Fitting a nanobody to a charged and greasy site on an S23 ribosomal protein

A surface that mixes acids, bases and hydrocarbon asks a binder to cover its greasy parts without stranding a charge away from water. This site, on an S23 ribosomal protein from the Microgenomates group, is such a surface. Its helices present glutamates and lysines among isoleucines and a phenylalanine, and neighboring strands add more hydrophobic side chains. Every structure and binding effect described here is a model's prediction, and none is an experimental measurement.

Target sequence: MPGNRGIWICLKRSYNSHAIGIQWAYNCYAMVNRYEDLEIYQISVEIAVEVYKLTKKFPRQEIYGITDQLKRAVTSIGANIAEGFGRFYYKDKLVFFYHSRGSLFEVKHFLEIAFRMGYITEEEKNNLFVKLNNLSVKLNNFISSIGKQ

Starting nanobody: QVQLQQSGGGLVQAGGSLRLSCAASGRTSDIDRMGWFRQAPGKEREFVGGIRWSFGTTTYADSVRGRFTISRDDAKATVYLQMNSLKPEDTAVYYCATGDGGLVISFEEAYDIWGQGTQVTVSS

Predicted structure:
């Protein structure tokens, strides 16, 4: 199965034709052979580490509450990227990449609750939101750029 | 719109050091990453290293890891490439680049704005 390990990165390009107007073509320009090389994966790990550090100051009563839920959501972002990368069929890959996007929104939800409970400052929440929003854009771009196999 | 102006470079003996600069101007508030590439005569352009702006994290090609360091000055929107322990095989034209592609920092296709290039020559 050597031809099925990587993900081709493709861009939808427009070009004009005097006869028929704007046309679209896909240009596949690179293959990513390891999920570890993806920026979305690397960023997800960096965010997860930052969230783990942030939760150290959460009250002990939350160990099995919001602390657990937030840690599960934030680690799931990268886990689903890795799972989708490992899936053979394009449609299977997309299921996991969409789950990763869902987990990203879950992290934002729990950070909002943590802020409103007074466990984190507004500055701490906003700093992570900037990073999560950056990841969200990159994840959407990645999903759009995956070539069918 | 962003423009990139490079400076630094020149001739240095093996074992020496140089510092390259890449200053961004224009609409710099949206910088996502800065990358350094190099092209030796007769060879394809290759990734040297890069920095993700909002995270501050750096990535290096294996051939320069431990010898080259990327740093930034946020106020000046400037990135630096400190090159230490230079070797003759480091001789190349060095380019800085930026773009908003978020896939793989070492892929040159993710960079759409390029500096003018700076010659670095390392003599033995």
């Amino acid at each position: 199965m050597p031809g099925n390990r990587g993900i081709w990165i493709c861009l939808k390009r427009s070009y004009n034709s005097h006869a028929i107007g704007i046309q679209w073509a896909y240009n596949c320009y690179a293959m990513v052979n390891r999920y570890e090389d993806l920026e979305i994966y690397q960023i997800s790990v960096e965010i997860a580490v930052e969230v783990y550090k942030l939760t150290k100051k959460f009250p002990r009563q939350e160990i099995y509450g919001i602390t657990d839920q937030l840690k599960r959501a934030v680690t799931s972002i990268g886990a689903n990227i890795a799972e989708g990368f490992g899936r053979f069929y394009y449609k299977d890959k997309l299921v996991f990449f969409y789950h990763s996007r869902g987990s990203l929104f879950e992290v934002k939800h729990f950070l909002e609750i943590a802020f409103r409970m007074g466990y984190i400052t507004e500055e701490e929440k906003n700093n992570l939101f900037v990073k999560l929003n950056n990841l969200s854009v990159k994840l959407n771009n990645f999903i759009s750029s995956i070539g069918k196999q | 719109q962003v423009q990139l102006q490079q400076s630094g470079g020149g001739l240095v003996q093996a074992g020496g050091s140089l510092r390259l600069s890449c200053a961004a101007s224009g609409r710099t508030s949206d910088i996502d990453r800065m990358g350094w590439f190099r092209q030796a005569p007769g060879k394809e352009r290759e990734f040297v290293g890069g920095i993700r702006w909002s995270f501050g994290t750096t990535t290096y090609a294996d051939s320069v890891r431990g010898r080259f360091t990327i740093s930034r000055d946020d106020a000046k929107a400037t990135v630096y490439l400190q090159m230490n322990s230079l070797k003759p095989e480091d001789t190349a034209v060095y380019y800085c680049a930026t773009g908003d592609g978020g896939l793989v920092i070492s892929f040159e296709e993710a960079y759409d704005i390029w500096g003018q290039g700076t010659q670095v020559t390392v003599s033995s």

Numbering runs sequentially along each chain, with no antibody scheme. In the starting model, the binder's CDR1 places D32 and R33 near the target's K138 and E39. CDR2 lies against the helix bearing target I43 and E46, while CDR3 reaches target I9, Y29, V32 and F142. Each step alters the current lead, which at first is the starting nanobody, and is judged against it.

Step 1. L103V is expected to reduce affinity. In the lead, this CDR3 leucine rests against target I9 and F142, and its backbone forms a hydrogen bond with the backbone of target E39. Valine is also hydrophobic, but it is shorter and branches closer to the main chain. The variant has no reliable docked position, so the contacts do not reveal what it loses. L103 stays.

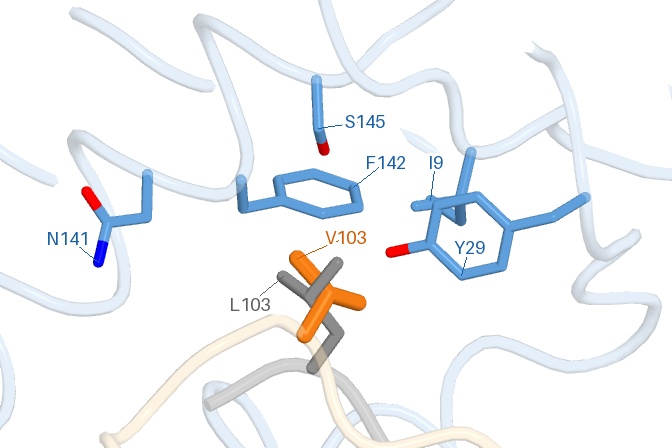
L103V with target I9, Y29, N141, F142 and S145, the old side chain in gray, the new one in orange and the target's residues in blue. The close-ups each come from a single predicted structure, whose polar contacts are dashed; the description keeps to bonds found in a majority of the models.

Step 2. R33S/I105V scores far below the lead. Binder R33 forms a salt bridge with target E39, though it also sits near the like charge of target K138. Binder I105 leans on E39 and hydrogen-bonds to it through the backbone. Serine removes the charge and valine trims the side chain, so both swaps may loosen the hold on E39. The model cannot place this variant with confidence, and neither swap can be blamed alone. Both are dropped.

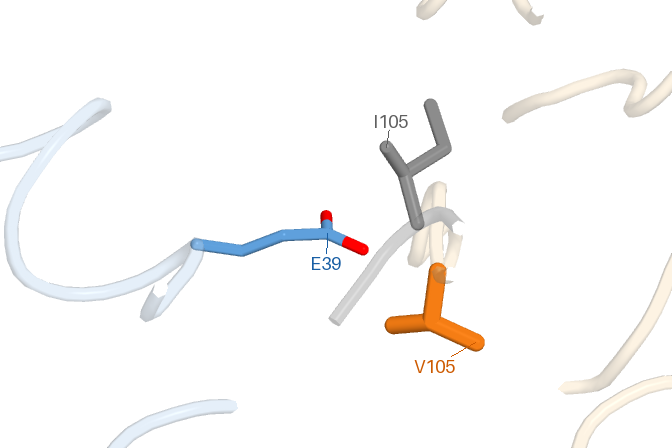
I105V beside target E39, with the variant laid onto the earlier design's pose.

Step 3. With D32S/R33Y, computed binding goes down sharply. In the lead, binder D32 hydrogen-bonds to target N134 and pairs with target K138, while its neighbor R33 pairs with target E39. Serine and tyrosine can make hydrogen bonds but not salt bridges. Losing this matched pattern of charges may be why no dependable complex emerges. The lead is unchanged.

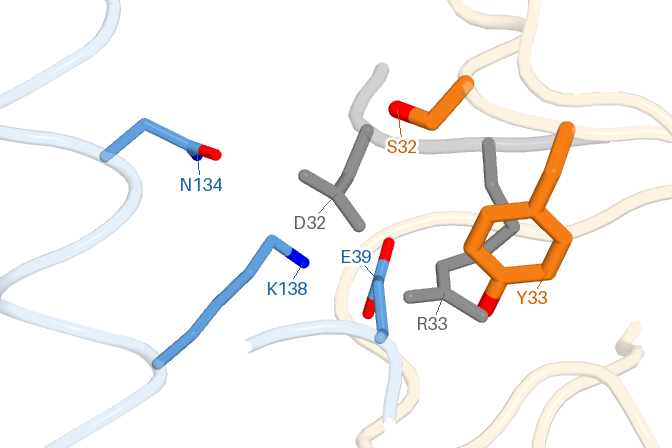
D32S/R33Y with target E39, N134 and K138.

Step 4. R52N is predicted to be very harmful. This CDR2 arginine does several jobs on one target helix: it hydrogen-bonds to Q42, lies against I43 and forms a salt bridge with E46. Asparagine is polar, but probably lacks the reach and the charge to take over. Its placement is uncertain, and R52 is kept.

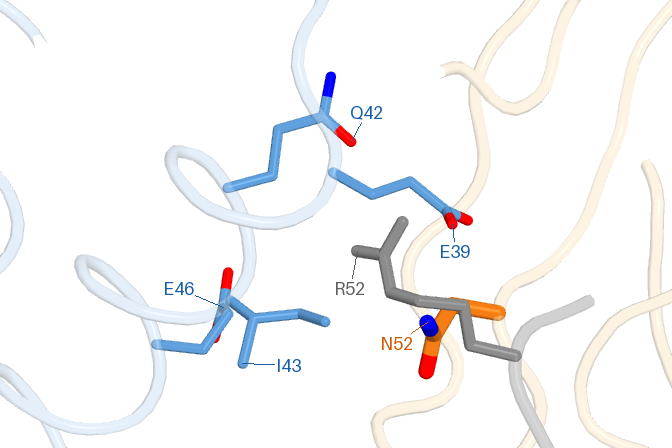
R52N with target E39, Q42, I43 and E46.

Step 5. D32Y is expected to hurt. Here the binder's partner for target N134 and K138 changes while R33 stays put. A bulky, neutral ring replaces a small carboxylate, and the model no longer settles on a binding position. The result suggests that the negative charge facing K138 matters, although bulk could also play a part. The swap is discarded.

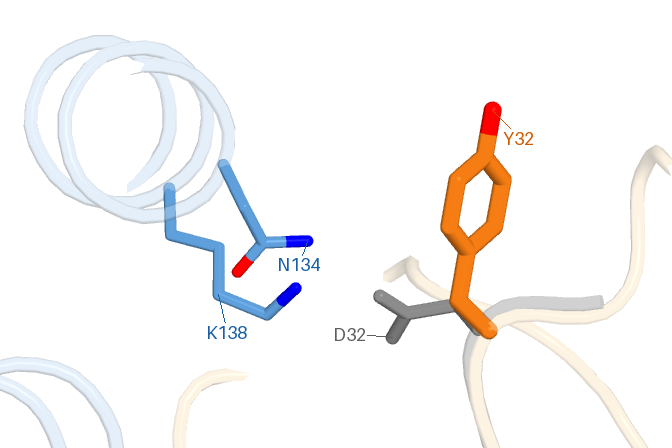
D32Y with target N134 and K138, the variant laid onto the earlier design's pose.

Step 6. G102N scores below the lead. The CDR3 glycine only grazes target E39 and K138, so it has little direct contact to lose. Glycine can, however, adopt backbone angles that other residues resist, and asparagine may disturb the loop. With no trustworthy structure for the variant, that remains an inference. G102 stays.

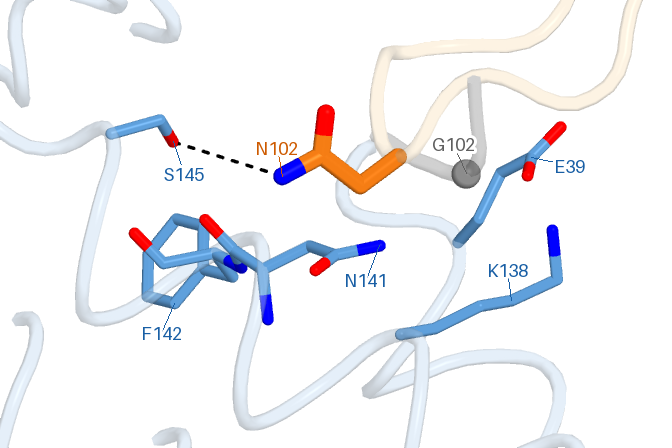
G102N with target E39, K138, N141, F142 and S145.

Step 7. F55W leaves computed binding about the same. The CDR2 phenylalanine covers target I43, I47 and K131, and the larger tryptophan keeps these contacts while adding E46. Elsewhere, binder V104 now meets target L38, but binder R52 loses its packing against I43 and binder I105 its packing against E39. The gains and losses appear to cancel. The patch seems to have room for either ring, and the lead keeps F55.

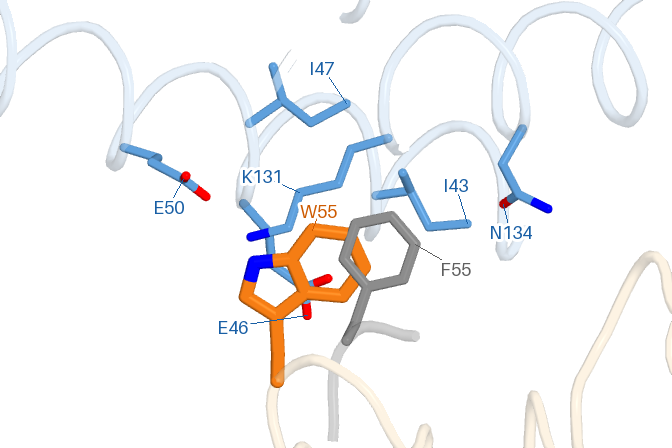
F55W with target I43, E46, I47, E50, K131 and N134.

Step 8. G102A is expected to reduce affinity greatly. Only a methyl group is added where the binder's glycine brushes target E39 and K138, yet the predicted complex becomes unreliable. Together with step 6, this suggests that the loop depends on glycine's backbone freedom or its lack of a side chain. The contacts do not explain why alanine fares worse than the larger asparagine. The swap is not kept.

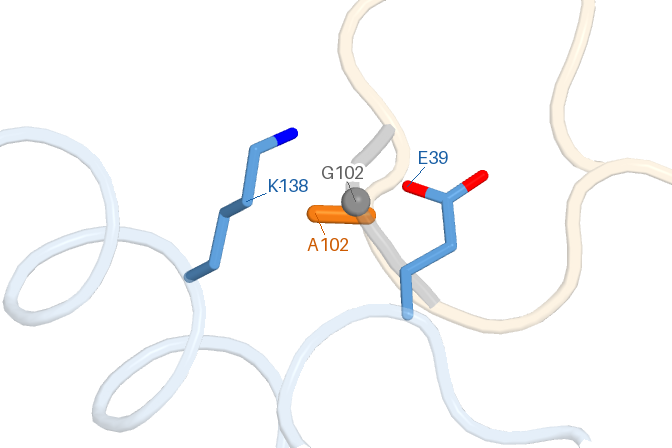
G102A with target E39 and K138.

Step 9. L103V/S106T is expected to enhance affinity. Binder V103 preserves the leucine's packing against target I9 and F142, along with the backbone hydrogen bond to target E39. Position 106 makes no consistent contact with the target as either serine or threonine. Since L103V alone was predicted to hurt in step 1, T106 makes the difference in the valine background, although it is never tried with leucine. The contacts do not show why; threonine's branched side chain might steady CDR3. This variant becomes the current lead, with both swaps carried forward.

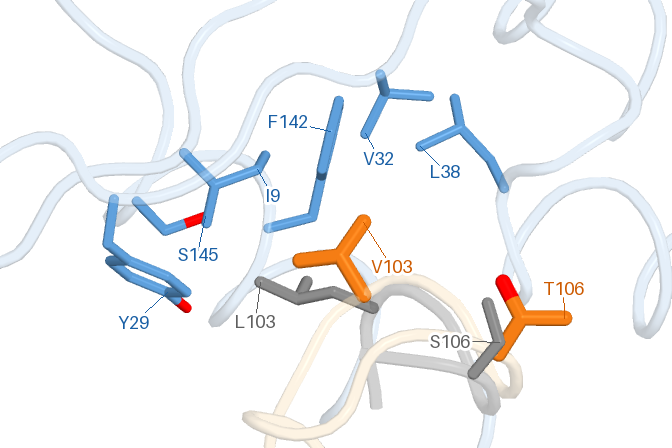
L103V/S106T with target I9, Y29, V32, L38, F142 and S145.

Step 10. D32G/R52M scores far below the current lead. In that lead, binder R52 forms salt bridges with target E39 and E46 and still contacts Q42 and I43. Binder D32 holds target N134 and K138, though it lies near the like charge of E39. Methionine offers length without charge, and glycine removes the acid altogether. No convincing placement is found, plausibly because charge pairing is lost at both positions, but their effects cannot be separated. Neither swap is kept.

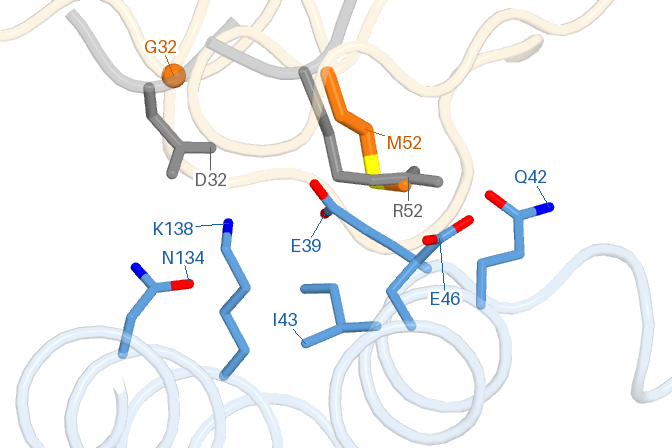
D32G/R52M with target E39, Q42, I43, E46, N134 and K138.

Step 11. Computed binding falls steeply with R52S/V104M. Serine is too short and too neutral to reproduce the arginine's links to target E39 and E46. In CDR3, a longer methionine replaces the valine that sits against target V32. The docking is uncertain, and while the result fits the earlier losses of R52, V104M may contribute too. The current lead stands.

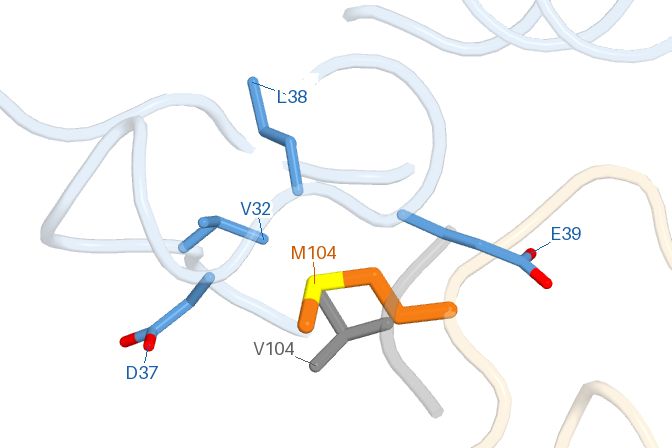
V104M with target V32, D37, L38 and E39.

Step 12. I105K is predicted to be strongly harmful. In the current lead, binder I105 makes only glancing contact with target E39. A lysine might seem a natural partner for that glutamate, but the model yields no credible complex with it. So slight a contact does not explain so large a loss. Isoleucine may help to shape CDR3, or the new charge may crowd binder R33 and R52, which already pair with E39. I105 stays.

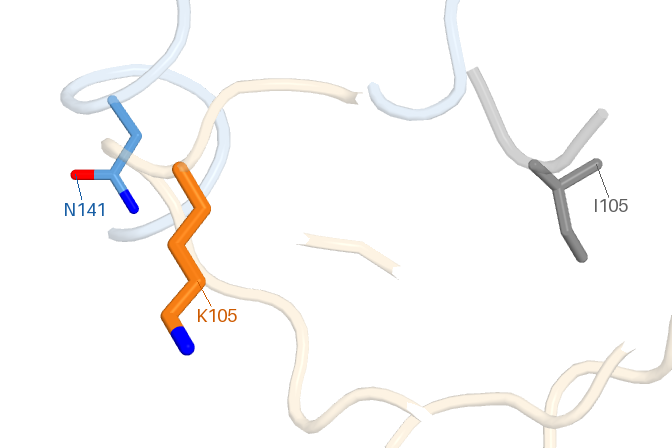
I105K with target N141, the variant laid onto the earlier design's pose.

Step 13. F55H/I105L is expected to hurt a great deal. Binder F55 spreads over target I43, E46, I47 and K131, and the smaller, more polar histidine is probably a poorer cover for the isoleucines. Leucine keeps position 105 hydrophobic but moves its branch point near target E39. The variant has no well-defined position on the target, and either swap could be responsible. Both are dropped.

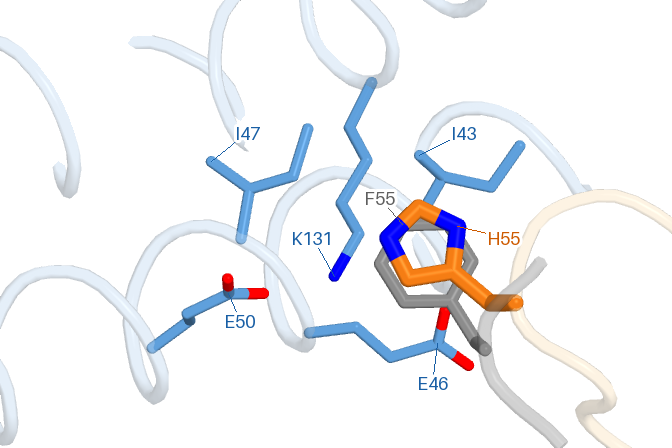
F55H with target I43, E46, I47, E50 and K131.

Step 14. S54Y/V104Y scores far below the current lead. Binder S54 in CDR2 just skims target K131, and binder V104 sits against target V32. Each small side chain becomes a large ring, which may crowd the interface. The model gives no firm arrangement in which to check this or to divide the blame. The current lead is retained.

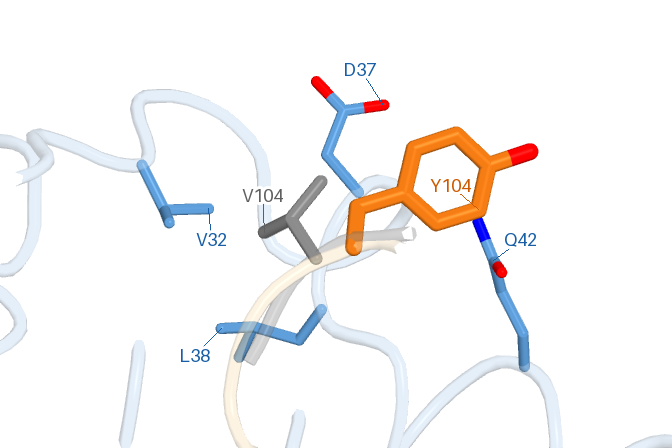
V104Y with target V32, D37, L38 and Q42.

Step 15. With D32E, computed binding goes up sharply. Glutamate keeps the hydrogen bond to target N134 and the salt bridge with target K138, while the close approach to the like charge of target E39 disappears. New contacts also form: binder R52 packs against target E46, binder F55 reaches target E50, and binder D100 makes a backbone hydrogen bond with K138. The extra methylene probably lets the acid serve K138 while staying clear of E39, allowing the loops to settle more closely. The swap is kept.

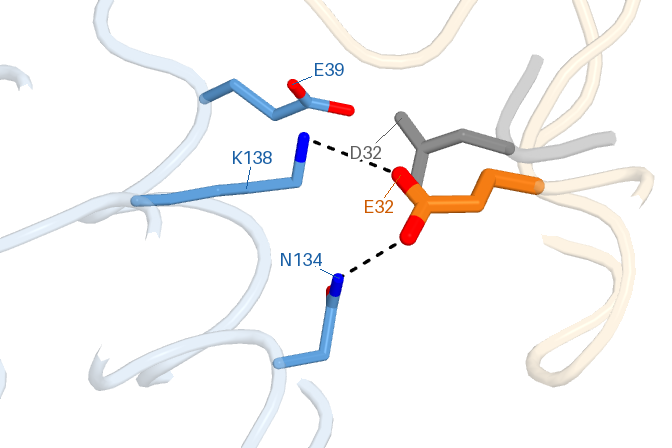
D32E with target E39, N134 and K138.

The best design overall is D32E/L103V/S106T. It scores far above the starting nanobody, and its interface is predicted with confidence.

Final nanobody: QVQLQQSGGGLVQAGGSLRLSCAASGRTSDIERMGWFRQAPGKEREFVGGIRWSFGTTTYADSVRGRFTISRDDAKATVYLQMNSLKPEDTAVYYCATGDGGVVITFEEAYDIWGQGTQVTVSS

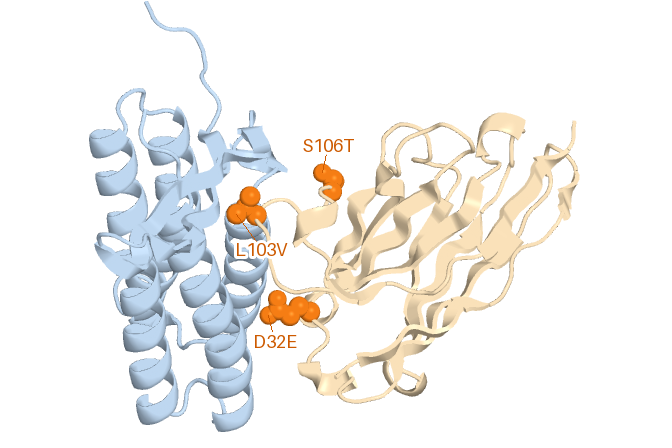
The whole final complex, with the target in pale blue, the binder in pale orange and the side chains that differ from the start as orange spheres.

For this target, the predictions favor matched charges with enough reach. Binder position 32 does best with glutamate facing target N134 and K138, and position 52 with arginine spanning target E39, Q42 and E46. Binder R33 also pairs with E39, though it is never changed alone. Every variant that removes one of these charges is expected to bind less well.

Around the charges, the predictions favor a large, hydrophobic ring at binder position 55, either phenylalanine or tryptophan, over target I43 and I47. In CDR3 they favor glycine at 102, isoleucine at 105, and valine at 103 against target I9 and F142, provided that threonine occupies 106. Binder T57 on target E46, V104 on V32, F107 on A30 and E109 on Y29 round out the modelled interface. The changes to avoid are a side chain at 102, lysine at 105 and the loss of charge at 32 or 52. Larger residues at 54 and 104 and histidine at 55 also look risky, although that evidence comes only from paired swaps.